Biochemist: A tyrosine sits in a loop beside an acidic helix on this target, an acyl carrier protein from Enterobacterales. The binder is an antibody Fv.

Target: MDVFLMADRDFEKEVIDYLMERYPIRSHWFKPGYKQITKDWTLNDDFRLVPEDAEDMLLDVFTHFNIDYSDMDTRNYIEYEYPFWQKKPEIEIKPLTVAMIIESAKAGRWLYD

Starting Fv: VH: QVQLQQSDAELVKPGASVKISCKASGYTYKKYEMHWVKQKPEQGLEWIGYIFMYNGGTKYNEKFKGKATLTADKSSSTAYMQLNSLTSEDSAVYFCKMPPGYYWGQGTTLTVSS VL: DIVMTQSQKFMSTSLGNRVSVTCKASQNVENYLAWFQQKPGQSPKTLIYSANYRLSGVPDRFTGSGSGTDFTLTINNVQSEDLAEYFCQQYDSWPLTFGGGTKLEIK

Co-folded model of the target and the binder:
């Protein structure tokens, strides 16, 4: 694969298509139609996955797009539940957008922390 | 790569039952619907229903209630469709597919012959 | 149930031509419409969903248009590998329903 040919990839389309394939969200619970995922969608407000499923989605997407996430701290993006006897970390939850995934796929590594 | 592998073609007698399988591979997420579709050469495509792989919840096309029974084995990522009281009208190719129509199994041909 | 009608059962064309496959819904399905291609002896393949959104890997000569009740799949610059049957499907309402199909032949 020449560098010239790599410039033709549409990472936005590839990421959105991948998410539509595997993580679609219905427009209404009683109808079959799905919402169109856009680059402005966020992990917590649009996908609304429980922490385990959110981790699974991120791992799947990062692995598929070869995104190095070794420096990523998921506690910045996922609000985990802690037992009442443990000290809850003081971490401000940041939005994680599809656009951030797209830019990280272009770069080959997670760009945000 | 996600692939849907269906069980082999079946030749059965009227009145019998058959169970068709569909195994998903290359996909580890468990909270998805597996849909089933019937295709006859002269009558086109008909949606039978789906099963939600995680909890076994089902939805059926009313035309197929009593004819089809959908089950799943979440641990093996395998969905099953049982067809009962078979008649020649049940002869068709049956497909499994994952939403929203991106992945289709290769199809299972059912022939009901006396 | 929503009836999906593809009025042309067979269409014949020449390489390089433009063809349009139509699909009509018996009631408003907004943009919840998909197009599938099925080549002889193969499983269906999704080309377009949301009426006009083309999947990655689908040639840009395939274009979906329409909304509500009237939908069109347009194939520009028809190629020999486009020999197939084309189906529409609505996913606005349960049960999911399919058009009867349009078989495209290349002269």
């Amino acid at each position: 694969m020449d560098v010239f040919l790599m410039a033709d990839r549409d990472f936005e389309k590839e990421v959105i298509d991948y998410l539509m394939e595997r993580y679609p969200i219905r427009s209404h619970w009683f109808k079959p139609g799905y919402k169109q995922i856009t680059k402005d969608w966020t992990l917590n407000d649009d996908f609304r996955l429980v922490p385990e499923d959110a981790e699974d989605m991120l791992l799947d997407v990062f692995t598929h797009f070869n995104i190095d996430y070794s420096d990523m701290d998921t506690r910045n993006y996922i609000e985990y539940e802690y037992p009442f006897w443990q000290k809850k970390p003081e971490i401000e939850i940041k939005p994680l957008t599809v656009a951030m995934i797209i830019e990280s796929a272009k770069a080959g590594r997670w760009l945000y922390d | 790569q996600v692939q849907l592998q269906q069980s082999d073609a079946e030749l059965v007698k009227p009145g019998a039952s058959v169970k068709i399988s569909c195994k998903a591979s290359g996909y580890t997420y468990k909270k998805y619907e597996m849909h089933w579709v019937k295709q006859k050469p002269e009558q086109g495509l008909e949606w039978i229903g789906y099963i939600f792989m995680y909890n076994g919840g089902t939805k059926y096309n009313e035309k197929f209630k009593g004819k089809a029974t959908l089950t799943a084995d979440k641990s093996s990522s395998t969905a099953y469709m049982q067809l009962n009281s078979l008649t020649s009208e049940d002869s068709a190719v049956y497909f499994c597919k994952m939403p929203p129509g991106y992945y289709w199994g290769q199809g299972t041909t059912l022939t009901v012959s006396s | 149930d929503i009836v999906m009608t593809q009025s042309q059962k067979f269409m014949s064309t020449s390489l390089g031509n433009r063809v349009s496959v139509t699909c009509k819904a018996s009631q408003n399905v907004e943009n919840y419409l998909a197009w599938f291609q099925q080549k002889p002896g193969q499983s269906p393949k999704t080309l377009i969903y949301s009426a006009n959104y083309r999947l990655s890997g689908v040639p840009d000569r395939f274009t979906g248009s329409g909304s509500g009740t009237d939908f069109t799949l347009t194939i520009n610059n028809v190629q020999s590998e486009d020999l197939a049957e084309y189906f529409c499907q609505q996913y606005d309402s349960w049960p999911l329903t399919f058009g009867g199909g349009t078989k495209l032949e290349i002269k």

Structural biologist: That is Tyr34, which meets VH Pro99 and VH Pro100. Numbering is sequential along each chain, and residues without VH or VL are the target's. All structures and outcomes here come from a prediction model, so real binding may differ.

Biochemist: What does glutamine in place of VL Tyr53, in CDR-L2, do to complex formation?

Structural biologist: It is predicted to leave it about the same. The tyrosine lies against Asp17 on the helix and hydrogen-bonds to it. Glutamine bonds to Lys13 instead, while VL Tyr49 and VL Leu55 take up contact with Asp17, which may compensate. The parent sequence stays.

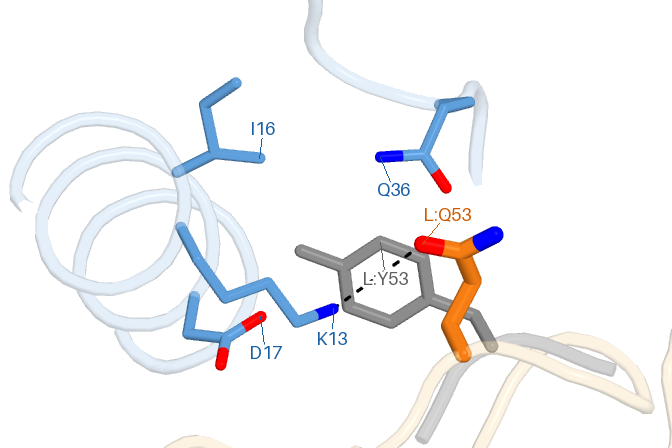
Glutamine (orange) in place of VL Tyr53 (gray), with the target's Lys13, Ile16, Asp17 and Gln36 in blue. Dashes in these pictures mark polar contacts in a single prediction; the discussion ignores those that don't recur across predictions.

Biochemist: Would leucine in place of VH Tyr102, with tryptophan in place of VL Tyr32, bind any differently?

Structural biologist: Yes, more weakly in the prediction, so both are dropped. VH Tyr102 rests on Met20 and Glu21, and VL Tyr32 bonds to Ser27 and touches Gly33. The variant cannot be placed reliably on the target, and either change could be responsible.

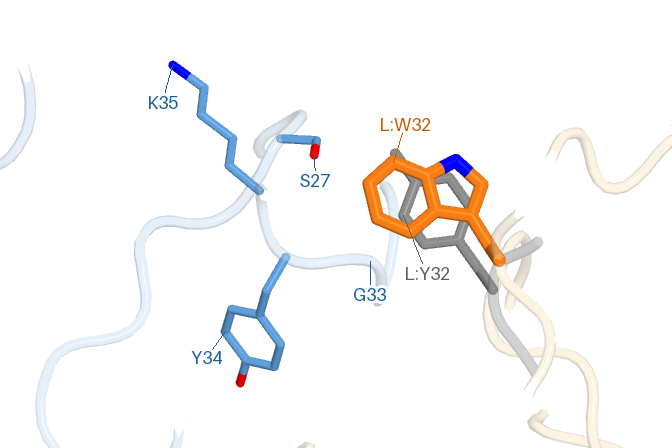
Tryptophan in place of VL Tyr32, near Ser27, Gly33, Tyr34 and Lys35.

Biochemist: Does tryptophan in place of VL Tyr53 gain or lose affinity?

Structural biologist: It gains predicted affinity and becomes the parent sequence. Tryptophan keeps a hydrogen bond to Asp17 and spreads across Lys13, Ile16 and Gln36. VL Tyr49 and VH Glu33 gain bonds to Asp17 and Tyr34, though some contacts fade, including VH Pro100 with Tyr34. The indole probably suits this patch by combining a broad nonpolar face with a hydrogen-bond donor.

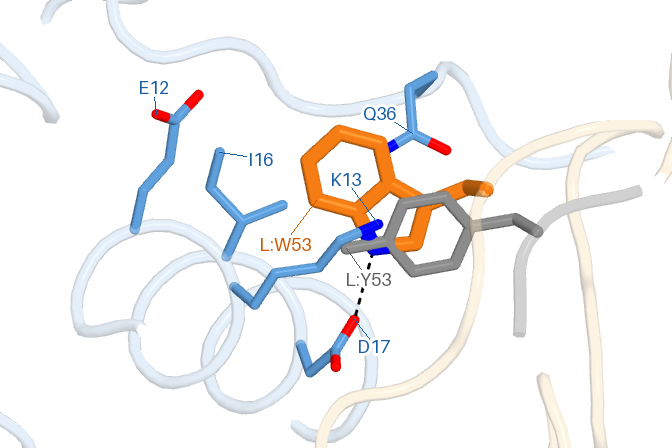
Tryptophan in place of VL Tyr53, near Glu12, Lys13, Ile16, Asp17 and Gln36.

Biochemist: How does leucine in place of VL Trp53 affect complex formation?

Structural biologist: It is predicted to be disfavoured. Leucine only grazes Gln36, giving up the packing and the Asp17 bond, and VL Ser50 loses its hold on Gln36. Hydrophobicity alone seems insufficient, so tryptophan stays.

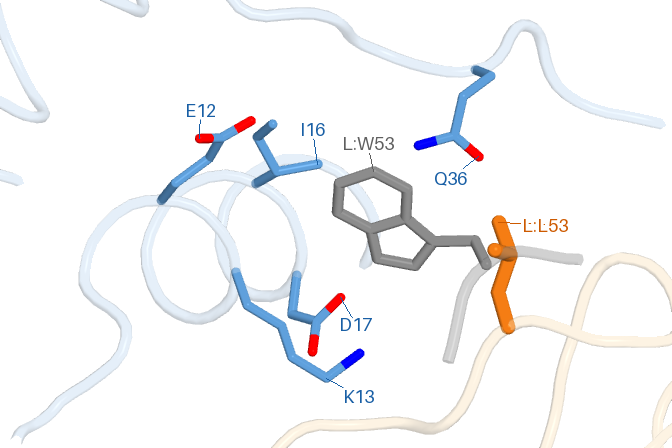
Leucine in place of VL Trp53, near Glu12, Lys13, Ile16, Asp17 and Gln36.

Biochemist: Would asparagine in place of VL Ser50 alter binding?

Structural biologist: Essentially not, in the model. Asparagine keeps serine's hydrogen bond to Gln36 but not its packing, while VL Tyr91 gains contact with Pro32. Either small polar side chain seems adequate, and serine remains.

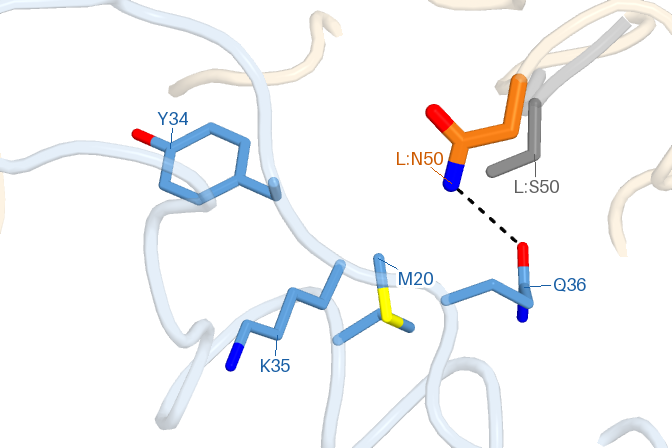
Asparagine in place of VL Ser50, near Met20, Tyr34, Lys35 and Gln36.

Biochemist: Is affinity gained or lost with aspartate in place of VL Trp53?

Structural biologist: The predicted loss is large, and the change is discarded. No trustworthy arrangement of the complex emerges. I infer that losing the ring's cover over Lys13, Ile16 and Gln36 is compounded by putting a negative charge near Asp17 and Glu12.

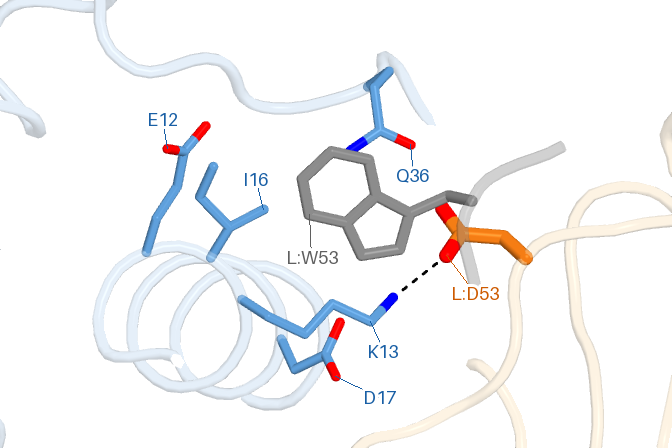
Aspartate in place of VL Trp53, near Glu12, Lys13, Ile16, Asp17 and Gln36.

Biochemist: What happens to complex formation with leucine in place of VL Tyr49, a framework residue?

Structural biologist: It is expected to be disfavoured, so tyrosine stays. Its ring lies on Asp17 and Met20 and it bonds to Asp17, whereas leucine makes no lasting contact. That loss may matter in this parent sequence, without making tyrosine indispensable.

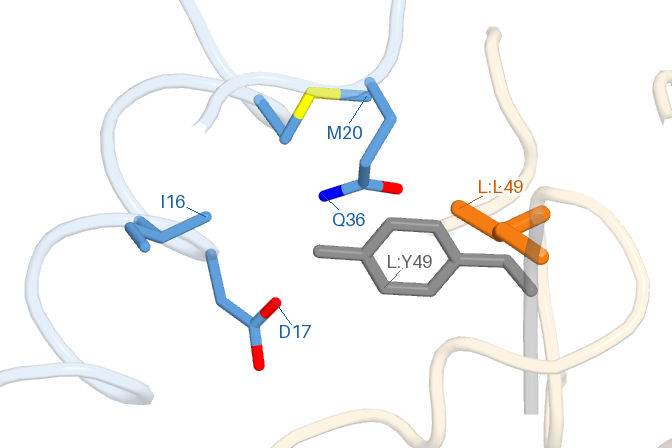
Leucine in place of VL Tyr49, near Ile16, Asp17, Met20 and Gln36.

Biochemist: Would alanine in place of VH Tyr103, in CDR-H3, bind differently?

Structural biologist: The prediction shows little difference, and it is not kept. Alanine scarcely reaches Glu21, where the ring rests. VH Val2 picks up that contact and VH Tyr27 bonds to the Arg22 backbone, perhaps making up the deficit.

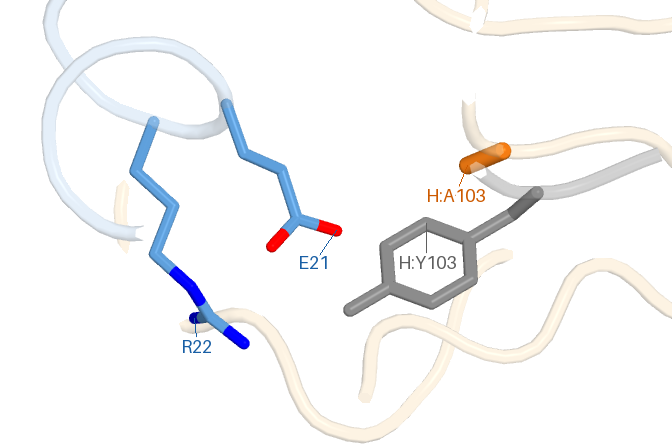
Alanine in place of VH Tyr103, near Glu21 and Arg22.

Biochemist: Does glutamate in place of VL Asp92, in CDR-L3, gain or lose affinity?

Structural biologist: Neither, as modelled. Both acids form a salt bridge with Lys31, so the extra length apparently adds nothing. Aspartate stays.

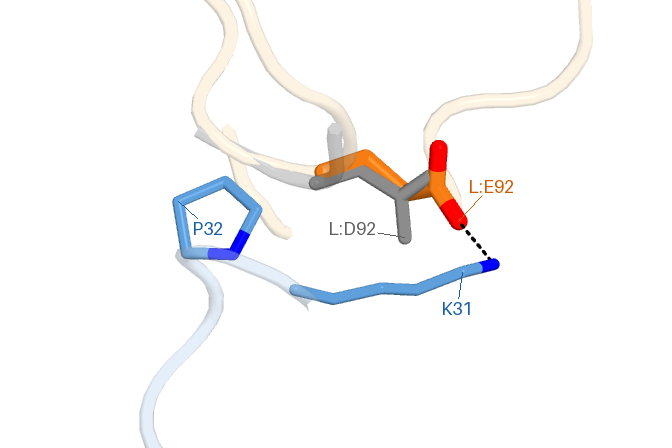
Glutamate in place of VL Asp92, near Lys31 and Pro32.

Biochemist: What is the effect on complex formation of leucine in place of VH Gly101?

Structural biologist: It is predicted to be favoured, and this becomes the parent sequence. Neither residue has a steady contact with the target. VH Tyr27 gains packing on Glu21, but VH Lys31 loses its salt bridge to Asp53 and VH Glu33 its bond to Tyr34. Leucine might restrain CDR-H3, but the contacts do not explain the gain.

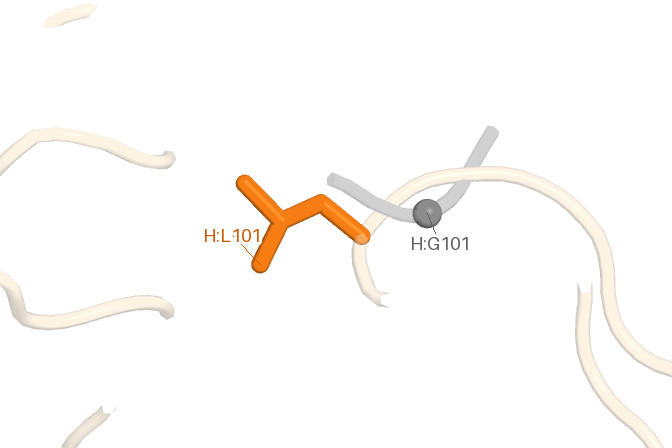
Leucine in place of VH Gly101, with no target residue close enough to draw.

Biochemist: Would arginine in place of VH Tyr27, with threonine in place of VH Tyr103, alter binding?

Structural biologist: Hardly, by prediction, and neither is kept. Both rings lie on Glu21, with VH Tyr103 also bonding to it and VH Tyr27 touching Arg22. Arginine merely brushes Arg22, and threonine makes no stable contact. This end of the helix seems to contribute little.

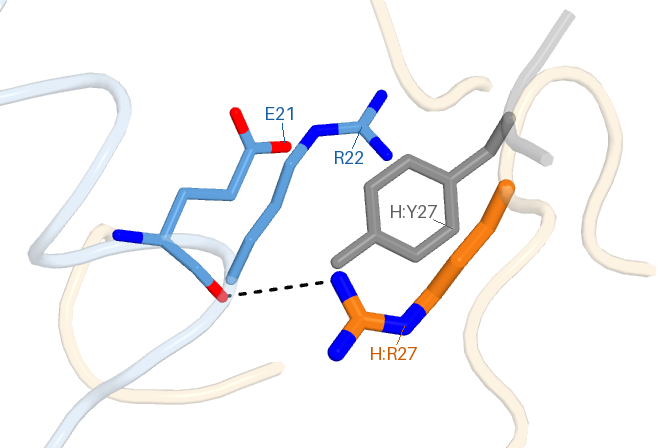
Arginine in place of VH Tyr27, near Glu21 and Arg22.

Biochemist: Is affinity gained or lost with valine in place of VL Tyr49 and alanine in place of VL Arg54?

Structural biologist: It is predicted to rise, and both enter the parent sequence. Valine gives up Asp17 and Met20 and just brushes Gln36, while VL Ser56 loses a bond to Asp17. Alanine keeps arginine's hydrogen bond to Lys13, which uses the binder's backbone. Removing a positive charge near that lysine may help, but this variant cannot separate the changes.

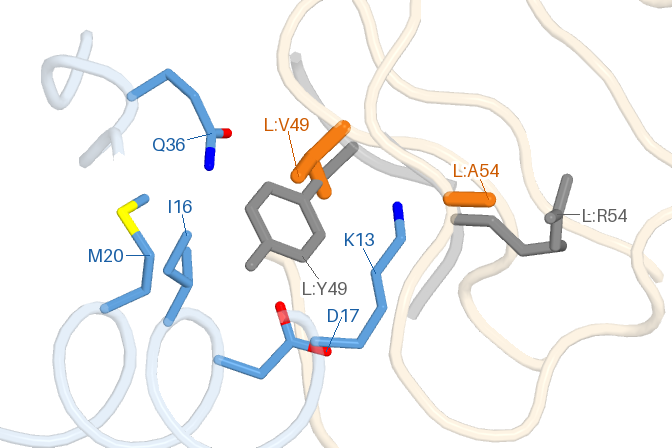
Valine in place of VL Tyr49 and alanine in place of VL Arg54, near Lys13, Ile16, Asp17, Met20 and Gln36.

Biochemist: How does complex formation respond to arginine in place of VL Ala54, with tyrosine in place of VL Asp92?

Structural biologist: It is predicted to be disfavoured, so both are dropped. The backbone bond to Lys13 persists, while the Lys31 salt bridge becomes a hydrogen bond. VH Thr28 also loses its bond to Arg22, and VL Tyr32 its packing on Ser27. Either change could carry the cost.

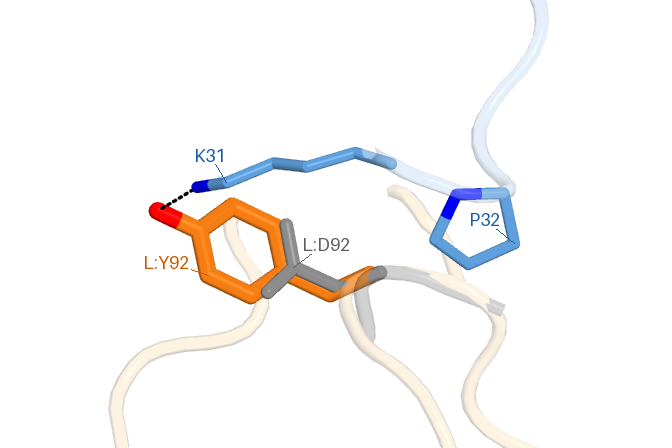
Tyrosine in place of VL Asp92, near Lys31 and Pro32.

Biochemist: Would isoleucine in place of VL Leu55, with tyrosine in place of VL Asp92, bind differently?

Structural biologist: Essentially no differently, in the model. Isoleucine, like leucine, only skims Asp17, and tyrosine again trades the Lys31 salt bridge for a hydrogen bond. The parent sequence stands.

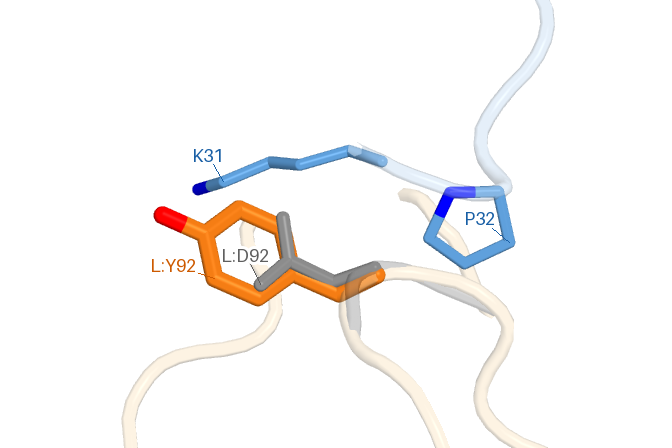
Tyrosine in place of VL Asp92, shown with Lys31 and Pro32.

Biochemist: Does tyrosine in place of VL Asp92 gain or lose affinity by itself?

Structural biologist: Neither is predicted, and aspartate stays. A hydrogen bond to Lys31 appears to serve about as well as the salt bridge. That points to VL Arg54 as the likely liability in the earlier pairing.

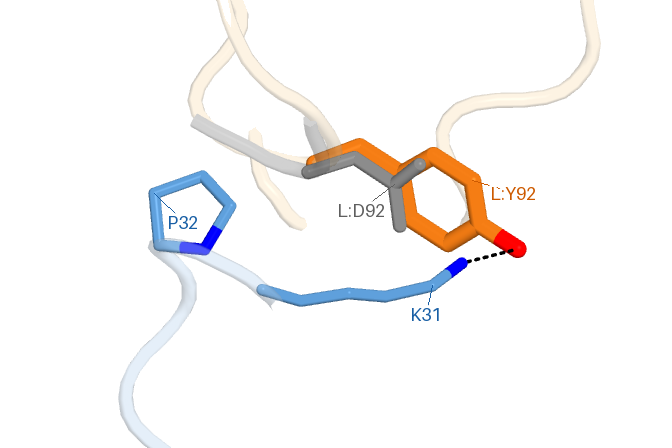
Tyrosine in place of VL Asp92, beside Lys31 and Pro32.

Biochemist: Which design is best overall?

Structural biologist: The one carrying VH Leu101, VL Val49, VL Trp53 and VL Ala54. It is predicted to bind far better than the start, with a confidently modelled interface.

Final Fv: VH: QVQLQQSDAELVKPGASVKISCKASGYTYKKYEMHWVKQKPEQGLEWIGYIFMYNGGTKYNEKFKGKATLTADKSSSTAYMQLNSLTSEDSAVYFCKMPPLYYWGQGTTLTVSS VL: DIVMTQSQKFMSTSLGNRVSVTCKASQNVENYLAWFQQKPGQSPKTLIVSANWALSGVPDRFTGSGSGTDFTLTINNVQSEDLAEYFCQQYDSWPLTFGGGTKLEIK

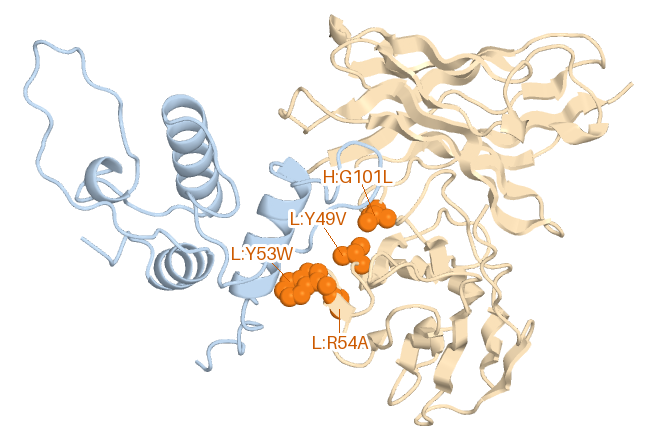
The final complex, with the target pale blue, the binder pale orange and side chains that differ from the start as orange spheres.

Biochemist: So what does this target want from a binder?

Structural biologist: On the helix, the predictions favour tryptophan at VL 53, covering Lys13, Ile16 and Gln36 and bonding to Asp17. Beside it they favour a small polar residue at VL 50 for Gln36, and alanine at VL 54, where the backbone holds Lys13. Leucine at VH 101 is preferred to glycine, for unclear reasons.

On the loop, VL Tyr32, VL Tyr91, VL Trp94 and VL Leu96 cover Ser27 and the stretch from Phe30 to Gly33, VH Pro100 meets Tyr34, and VH Glu33 pairs with Arg26, though none is varied alone. VL 92 accepts an acid or tyrosine facing Lys31, and VH 27 and VH 103 look tolerant.

The predictions argue against leucine and especially aspartate at VL 53, and probably arginine at VL 54. They also disfavour leucine at VL 49, although valine is accommodated there alongside VL Ala54, and the pairing of VH Leu102 with VL Trp32.